# Substitutions in a minibinder against a HEPN AbiU2-like protein

The starting design was a 64-residue, three-helix minibinder that rested mainly through its third helix on a HEPN AbiU2-like domain-containing protein from Gammaproteobacteria. All structures and binding outcomes described here were predicted by computation, not measured.

Target sequence: MEEIPVSTLKVFGTQSMLLNEISRCIKFARKMDGLESSADRFVKSSLLKQAIVVWYQVFGSRGEDCHWSQVVGKQNIIKPFSRDSILGSLETDLAEWSSYHEDMKRLRDKFIAHFDMDTEADYFPSMDFALSVTEAYRDWLYALFTEYQKSFPVRAGFFDTDEFNALIEREWEEKT

Starting binder sequence: MQEIAEELVNEFIELAEGMPLERDLVEFVLEDVRKEREYISGMSEEETKILVLLLIIQYFFEGY

Computed backbone of the complex, before any changes:
């Protein structure tokens, strides 16, 4: 039986947690569309700021410790995730992706560095690109994780994640 | 059993470089482990650690 090192599982844990946070922040921010109070706008803005900061950790500079290319470069089990995978998932070209990526970097820098910025940008662009990239990489990473799971004597098949997701959705619906 | 699960939660917190682990997710994972009590009691500490890590990873992949 092949041994699966804990360090490999920690990589999957770190990556999956970051991707989950990006997705949840964006999806909860969307649930706040149309809510008008200043407190609601503050919470929505906070969710979007967090999503952008975490997104950049995974998809930003290759120097980021958690950048997706660090995972791809350490395995040869499935077809590598690549920038072409990103362009395909967005149905876009390199110029548009590069512009989007630079915009996300600028927003991340504003949210971390200081707040004496041009406040004219008190809105956020649609997070559709961010979510699409996140989902494309998540699907690839889950495929890789599934291949690693085949070596385990214990399978996760008796765990019910649908119950957890239903709880989160019910709690949100009960608030509104 | 509770003590092992708390140790693994702390390892996930360290992996996240200080980002808080979602407490509700941890409680769901611990409850799933408790439901499998007889199965867990026959496992080594290392096997139990691997199982809890797999559960948490699975929930992160499927919980957005």
């Amino acid at each position: 039986m092949e041994e699966i090192p804990v360090s490999t599982l920690k990589v999957f844990g770190t990556q999956s947690m970051l991707l989950n946070e990006i997705s949840r922040c964006i999806k909860f921010a969307r649930k706040m569309d149309g809510l008008e109070s200043s407190a609601d706008r503050f919470v929505k803005s906070s969710l979007l700021k967090q999503a952008i900061v975490v997104w950049y950790q995974v998809f930003g500079s290759r120097g980021e410790d958690c950048h997706w290319s660090q995972v791809v470069g350490k395995q040869n089990i499935i077809k590598p995730f690549s920038r072409d995978s990103i362009l395909g998932s967005l149905e876009t070209d390199l110029a548009e992706w590069s512009s989007y990526h630079e915009d996300m970097k600028r927003l991340r820098d504003k949210f971390i560095a200081h707040f004496d910025m041009d406040t004219e940008a008190d809105y956020f662009p649609s997070m559709d690109f961010a979510l699409s990239v996140t989902e494309a990489y998540r699907d690839w990473l889950y495929a890789l994780f599934t291949e690693y799971q085949k070596s385990f004597p214990v399978r996760a098949g008796f765990f019910d994640t649908d119950e957890f997701n239903a709880l989160i959705e019910r709690e949100w619906e009960e608030k509104t | 059993m509770q003590e092992i699960a708390e140790e693994l939660v702390n390892e996930f917190i360290e992996l996240a470089e200080g980002m808080p682990l979602e407490r509700d997710l941890v409680e769901f994972v611990l409850e799933d482990v408790r439901k499998e009590r007889e199965y867990i009691s026959g496992m080594s500490e290392e096997e139990t650690k691997i199982l809890v890590l797999l559960l948490i990873i699975q929930y992160f992949f499927e919980g957005y």

Binder helix 3 laid Ile50, Leu53, Leu54, Ile57 and Phe61 along a largely hydrophobic target surface that included Leu9, Phe12, Gly13, Phe145 and Phe152. The binder's terminal Tyr64 reached a more polar patch around target Asn20 and Lys27. On the flanks, binder Glu11 in helix 1 formed a salt bridge with target Lys10, and helix 2 touched target Phe158 and Phe164.

## L25K and Y59E

The variant carrying L25K and Y59E came out far behind the starting design in the prediction. Binder Tyr59 in helix 3 had rested against target Phe164, which Leu25 in helix 2 only grazed. The variant could not be placed reliably, but two new charges beside an aromatic ring were plausibly a poor match.

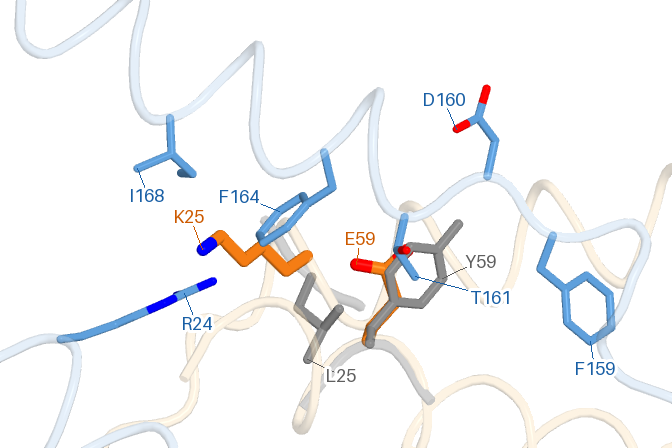
Y59E and L25K laid onto the earlier pose near target Phe159, Thr161 and Phe164, with old side chains gray, new ones orange and target residues blue. Dashes in these pictures mark polar contacts in a single prediction; a bond that most other predictions lack is treated as absent in the text.

## E17V and I57E

Together, E17V and I57E were predicted to diminish binding greatly. Binder Glu17, in a loop, had made no lasting contact, whereas Ile57 had nestled among target Leu9, Phe12, Gly13 and Phe145. No dependable pose emerged. The likelier cause was the cost of stripping water from a carboxylate to bury it in that nonpolar site.

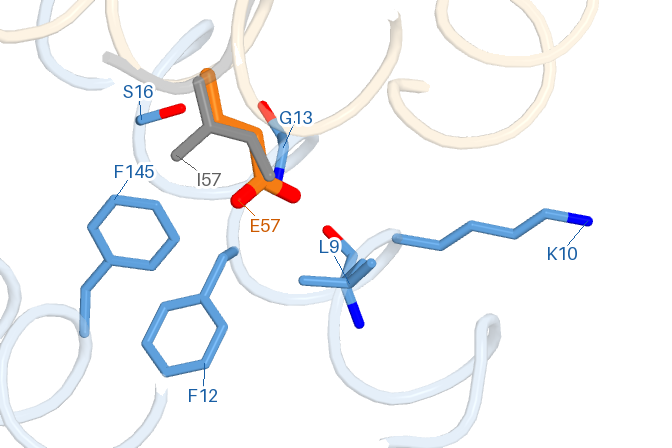
I57E overlaid on the earlier pose, with target Leu9, Phe12, Gly13 and Phe145.

## L25M, L55S and F61Y

The combination of L25M, L55S and F61Y was predicted to be damaging. Binder Leu25 had been marginal, but Leu55 had touched target Phe159, and Phe61 had fitted among target Ser16, Arg138, Leu141, Tyr142 and Phe145. Serine offered less nonpolar surface, and tyrosine added a hydroxyl to accommodate. Either might have mattered, but the variant's placement was too uncertain to tell.

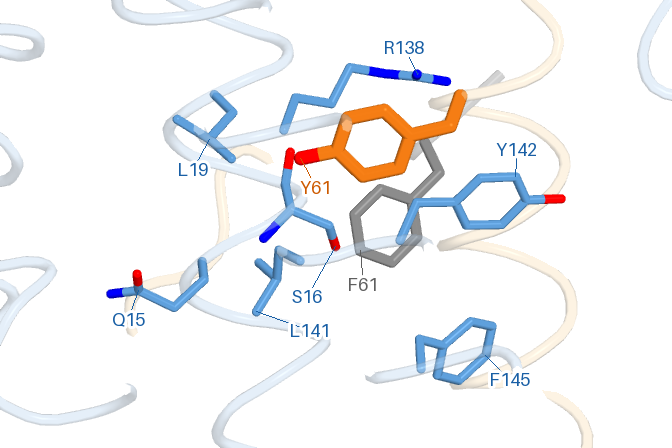
F61Y superimposed on the earlier pose, beside target Arg138, Leu141, Tyr142 and Phe145.

## L55H, I57E and F60H

With L55H, I57E and F60H, the prediction put the binder far behind the running best. Three hydrophobic residues of helix 3 became more polar, including Phe60, which had covered target Ser16, Met17 and Asn20. The complex was not modelled with confidence. A second large loss with Glu57 suggested that its site disfavored charge.

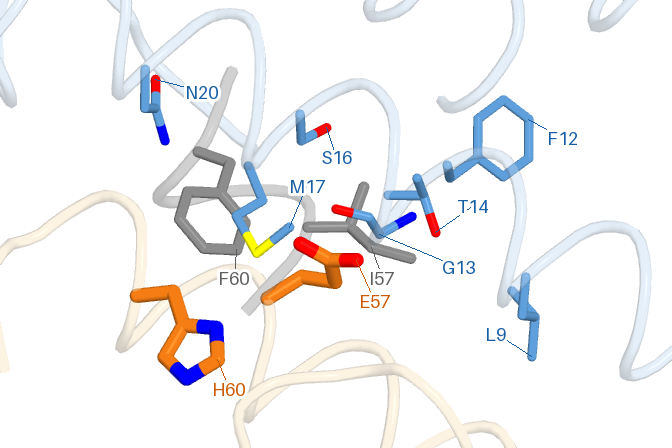
I57E and F60H with target Phe12, Gly13, Ser16, Met17 and Asn20.

## F28G and K35R

The pair F28G and K35R was predicted to boost binding, and this variant became the running best. In helix 2, Gly28 gave up the phenylalanine's contacts with target Phe164 and Leu167. Binder Lys35 had skimmed target Glu163, while Arg35 sat near the like-charged target Arg155.

Neither local change explained the gain. The binder shifted, however, bringing its Met19 onto target Met17 and its Leu54 onto target Val154, so removing a bulky ring may have allowed a better overall fit.

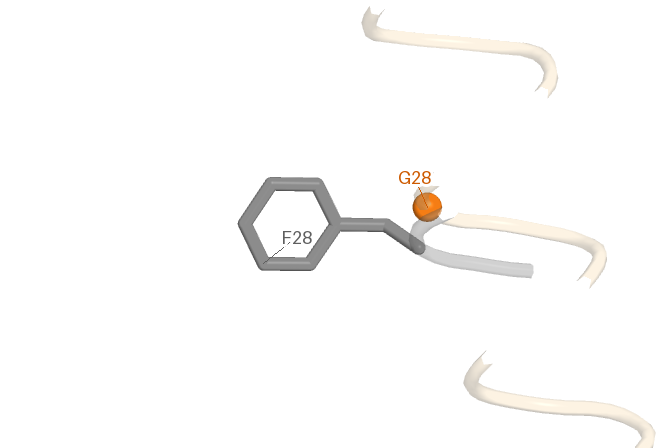
F28G with the old binder laid onto the new pose and no target residue near enough to draw.

## I57N and G63Y

Introducing I57N and G63Y was predicted to be severely damaging. Binder Ile57 had lain against target Phe12, Gly13 and Phe145, and the Gly63 backbone had hydrogen-bonded to target Arg24. No trustworthy pose was obtained. Even an uncharged polar group may have been unsuitable at position 57, although a large ring at the end of the helix could also have interfered.

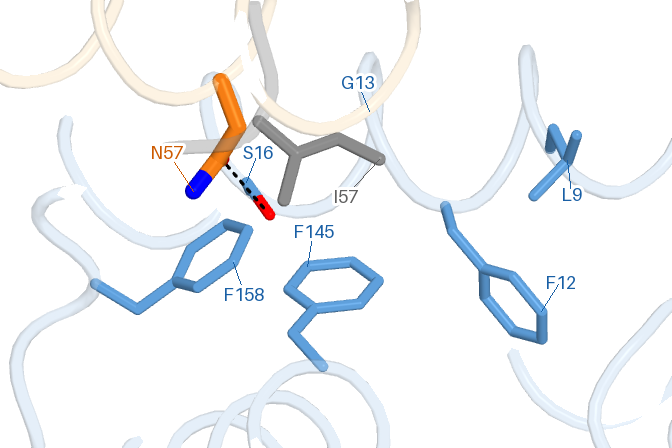
I57N among target Leu9, Phe12, Gly13 and Phe145.

## E14F, D24M and E47Y

The variant with E14F, D24M and E47Y came out far ahead in the prediction, and all three substitutions were carried forward. Binder Met24 in helix 2 reached target Phe164, where aspartate had lacked a stable partner. Tyr47 in helix 3 settled against target Phe152, which glutamate had only brushed. Phe14 in helix 1 made no persistent contact.

Replacing acids with larger, less polar side chains plausibly suited the two target rings. The pose also moved, adding contacts from binder Leu8 and Phe12 to target Lys10, so no single substitution could be credited.

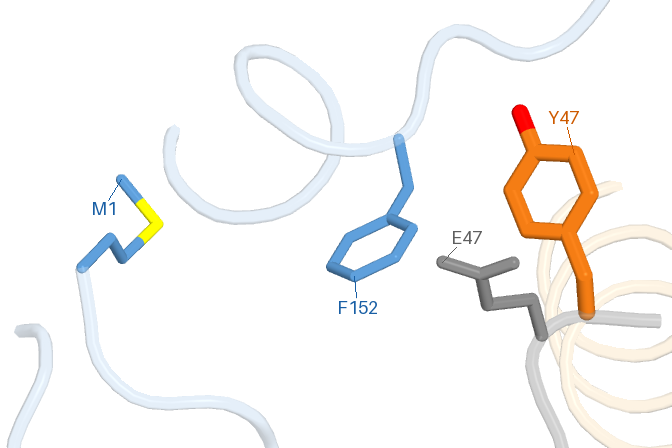
E47Y beside target Met1 and Phe152.

## E36G, Y39R and Q58E

E36G, Y39R and Q58E were predicted to be tolerated, with no clear change, and were not retained. Binder Gly36 lost a salt bridge to target Arg155, and Arg39 lost the tyrosine's contact with the same residue. Glu58 lay against target Phe145 as glutamine had. These helix 2 contacts seemed dispensable, or were offset by a new hydrogen bond from binder Asp32 to the backbone of target Phe159.

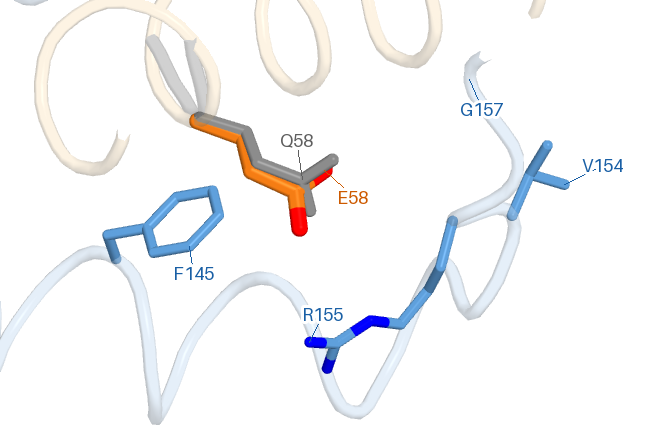
Q58E with target Phe145, Val154, Arg155 and Gly157.

## R35E, E36N and L55K

A variant combining R35E, E36N and L55K came out level in the prediction, leaving the running best unchanged. Binder position 35 still touched target Phe158 despite its reversed charge. Lys55 kept the leucine's contact with target Val154 and added a hydrogen bond to the backbone of target Arg155, while Asn36 gave up the salt bridge to that arginine. Gains and losses may have cancelled.

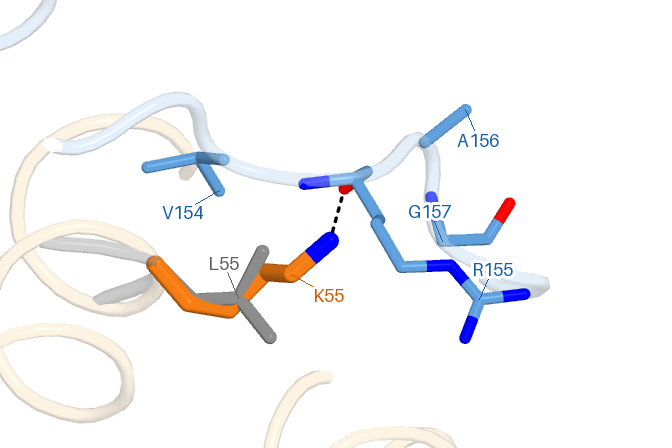
L55K next to target Val154, Arg155, Ala156 and Gly157.

## L54P, L55N and Y64F

Predicted binding diminished sharply with L54P, L55N and Y64F. Binder Leu54 had sat among target Phe145, Tyr148, Phe152 and Val154, with Leu55 also on that valine, and Tyr64 had hydrogen-bonded to target Ser23 and Lys27. Proline probably disturbed helix 3, and phenylalanine lacked the tyrosine's hydroxyl. Without a reliable pose, these explanations remained tentative.

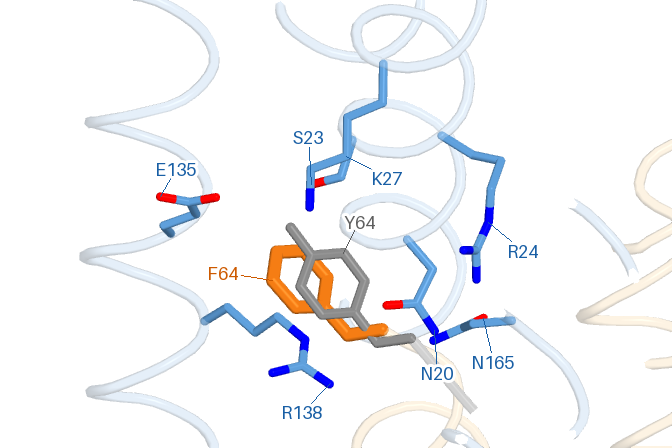
Y64F with target Asn20, Ser23, Lys27 and Arg138.

## E22Q and R35E

The substitutions E22Q and R35E were predicted to be roughly neutral and were not carried forward. Binder Glu22 in helix 2 had formed a salt bridge with target Arg24 while lying close to the acidic target Glu21. Gln22 exchanged both the attraction and the repulsion for a hydrogen bond to that glutamate, apparently an even trade. Binder Glu35 again stayed on target Phe158.

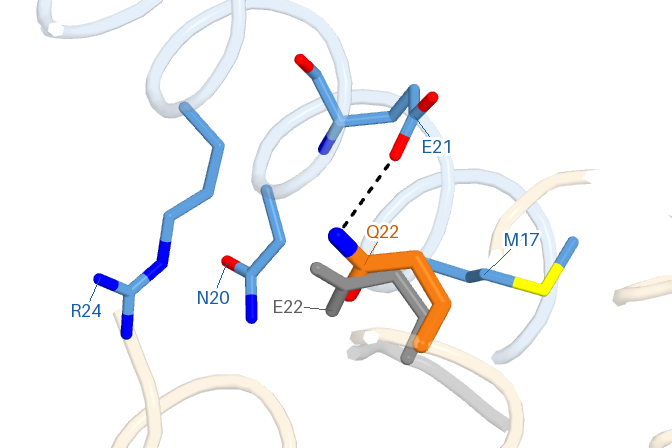
E22Q near target Met17, Asn20, Glu21 and Arg24.

## R35K, L51Y and L55K

Taken together, R35K, L51Y and L55K were predicted to be advantageous, giving a new running best. Binder Leu51 had scarcely reached target Pro153, whereas Tyr51 leaned on target Val154. Binder Lys55 again touched that valine and bonded to the backbone of target Arg155, a dual role suited to a long aliphatic chain with an amine tip. The restored Lys35 remained on target Phe158.

Since L55K had also appeared in a neutral variant, Tyr51 was a plausible contributor, although its effect was not isolated.

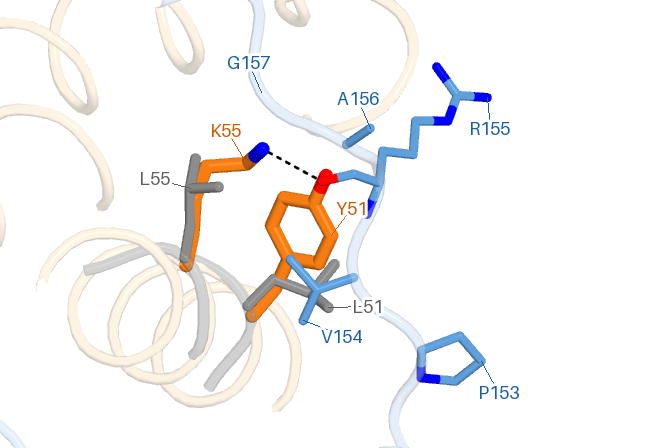
L55K and L51Y along target Pro153, Val154 and Arg155.

## L21E, L54E and Q58R

The prediction placed the variant with L21E, L54E and Q58R far behind. Binder Leu21 in helix 2 had contacted target Arg24, Phe28, Phe164 and Ile168; glutamate kept only a faint touch on the arginine. Binder Glu54 hydrogen-bonded to target Tyr148 but lost target Phe145 and Val154, while Arg58 stayed on Phe145. The pose shifted, probably because two hydrophobic anchors had become charged.

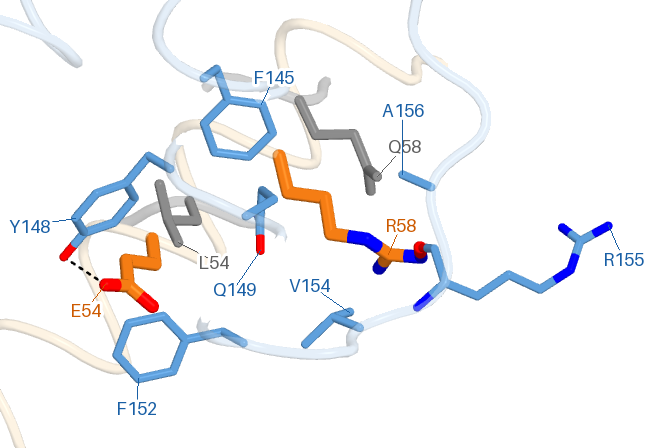
L54E and Q58R with target Phe145, Tyr148, Phe152 and Val154.

## E22W, L53F and F61W

Enlarging three side chains through E22W, L53F and F61W was predicted to diminish binding. Binder Trp22 lost the salt bridge to target Arg24, and Phe53 added a contact with target Val6. Trp61 retained target Arg138 and Tyr142 but no longer reached Phe12, Leu141 or Phe145. Because losing that salt bridge had been tolerated earlier, a poor fit of the larger ring at position 61 seemed the likelier explanation.

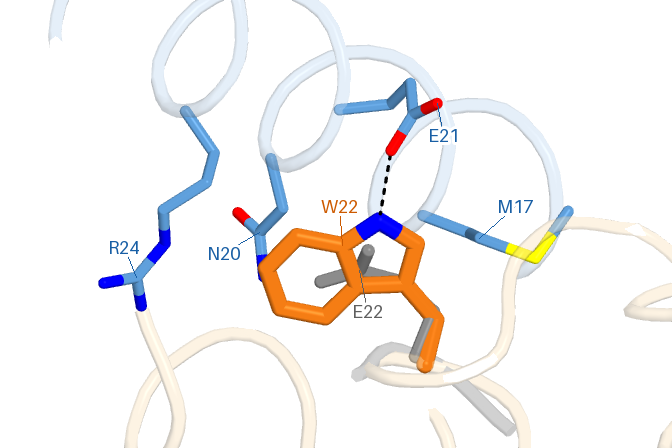
E22W beside target Met17, Asn20, Glu21 and Arg24.

## D32T, K55W and Y59L

The variant bearing D32T, K55W and Y59L came out behind in the prediction. Binder Thr32 and Trp55 preserved their predecessors' contacts with the target loop spanning Val154 to Phe158. Leu59 still touched target Phe159 and reached Thr161, but lost the tyrosine's contact with target Gly157 and its hydrogen bond to the Phe159 backbone. The missing bond may have contributed to the decline.

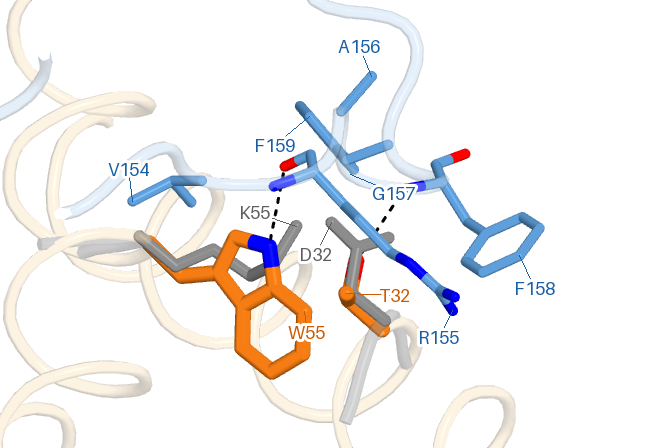
D32T and K55W along the target loop from Val154 to Phe159.

## E22N, E36M and Q58I

E22N, E36M and Q58I were jointly predicted to be highly damaging. The shorter binder Asn22 no longer engaged target Met17, Asn20 or Arg24, and Met36 found no partner at an already peripheral position. Ile58 kept target Phe145 and added Val154, but the neighboring binder Tyr59 lost its hydrogen bond. Given that glutamine had been tolerated, reach may have mattered more than charge at position 22.

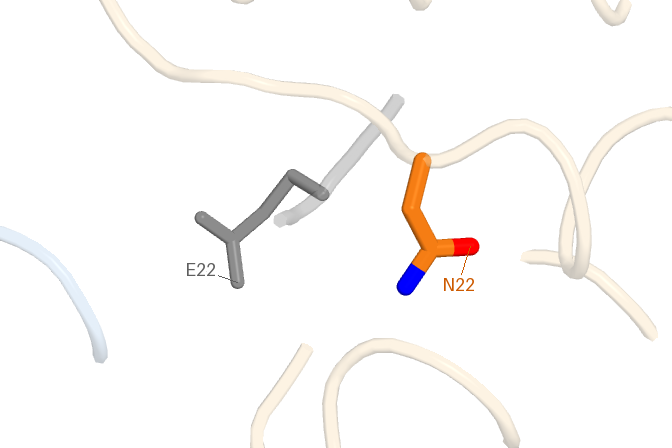
E22N with the old binder superimposed on the new pose and no target residue within drawing range.

## The best design and what the predictions favored

The best design overall was the variant made with R35K, L51Y and L55K. It came out far ahead of the start in the prediction, with a confidently modelled interface. It differed from the start by E14F, D24M, F28G, E47Y, L51Y and L55K, position 35 having returned to lysine.

Final binder sequence: MQEIAEELVNEFIFLAEGMPLERMLVEGVLEDVRKEREYISGMSEEYTKIYVLLKIIQYFFEGY

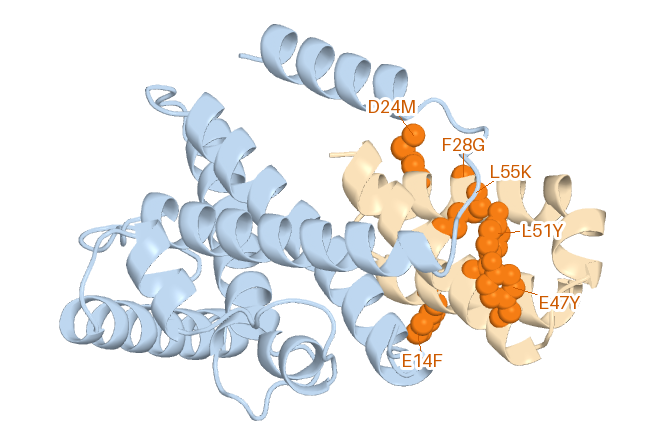
The final complex, with the target pale blue, the binder pale orange and side chains that differ from the start as orange spheres.

Substitutions were always made in groups, so preferences at single positions remained inferences. The predictions favored an intact binder helix 3 with aliphatic Leu54 and Ile57 and aromatic Phe60 and Phe61, covering the surface around target Phe12, Met17 and Phe145. They also favored extending that cover, with binder Leu21 and Met24 on target Phe164, Tyr47 on target Phe152 and Tyr51 on target Val154, alongside a small residue at binder position 28.

At the rim, the favored binder side chains combined packing with polar bonds: Lys55 and Tyr59 toward the target loop's backbone, Tyr64 toward target Lys27, and glutamate or glutamine at position 22. Binder positions 35, 36 and 39 appeared more permissive. The predictions disfavored variants with acids at 21 or 54, polar residues at 57, proline within helix 3, larger rings at 61, a shortened side chain at 22, or loss of the tyrosine at 59.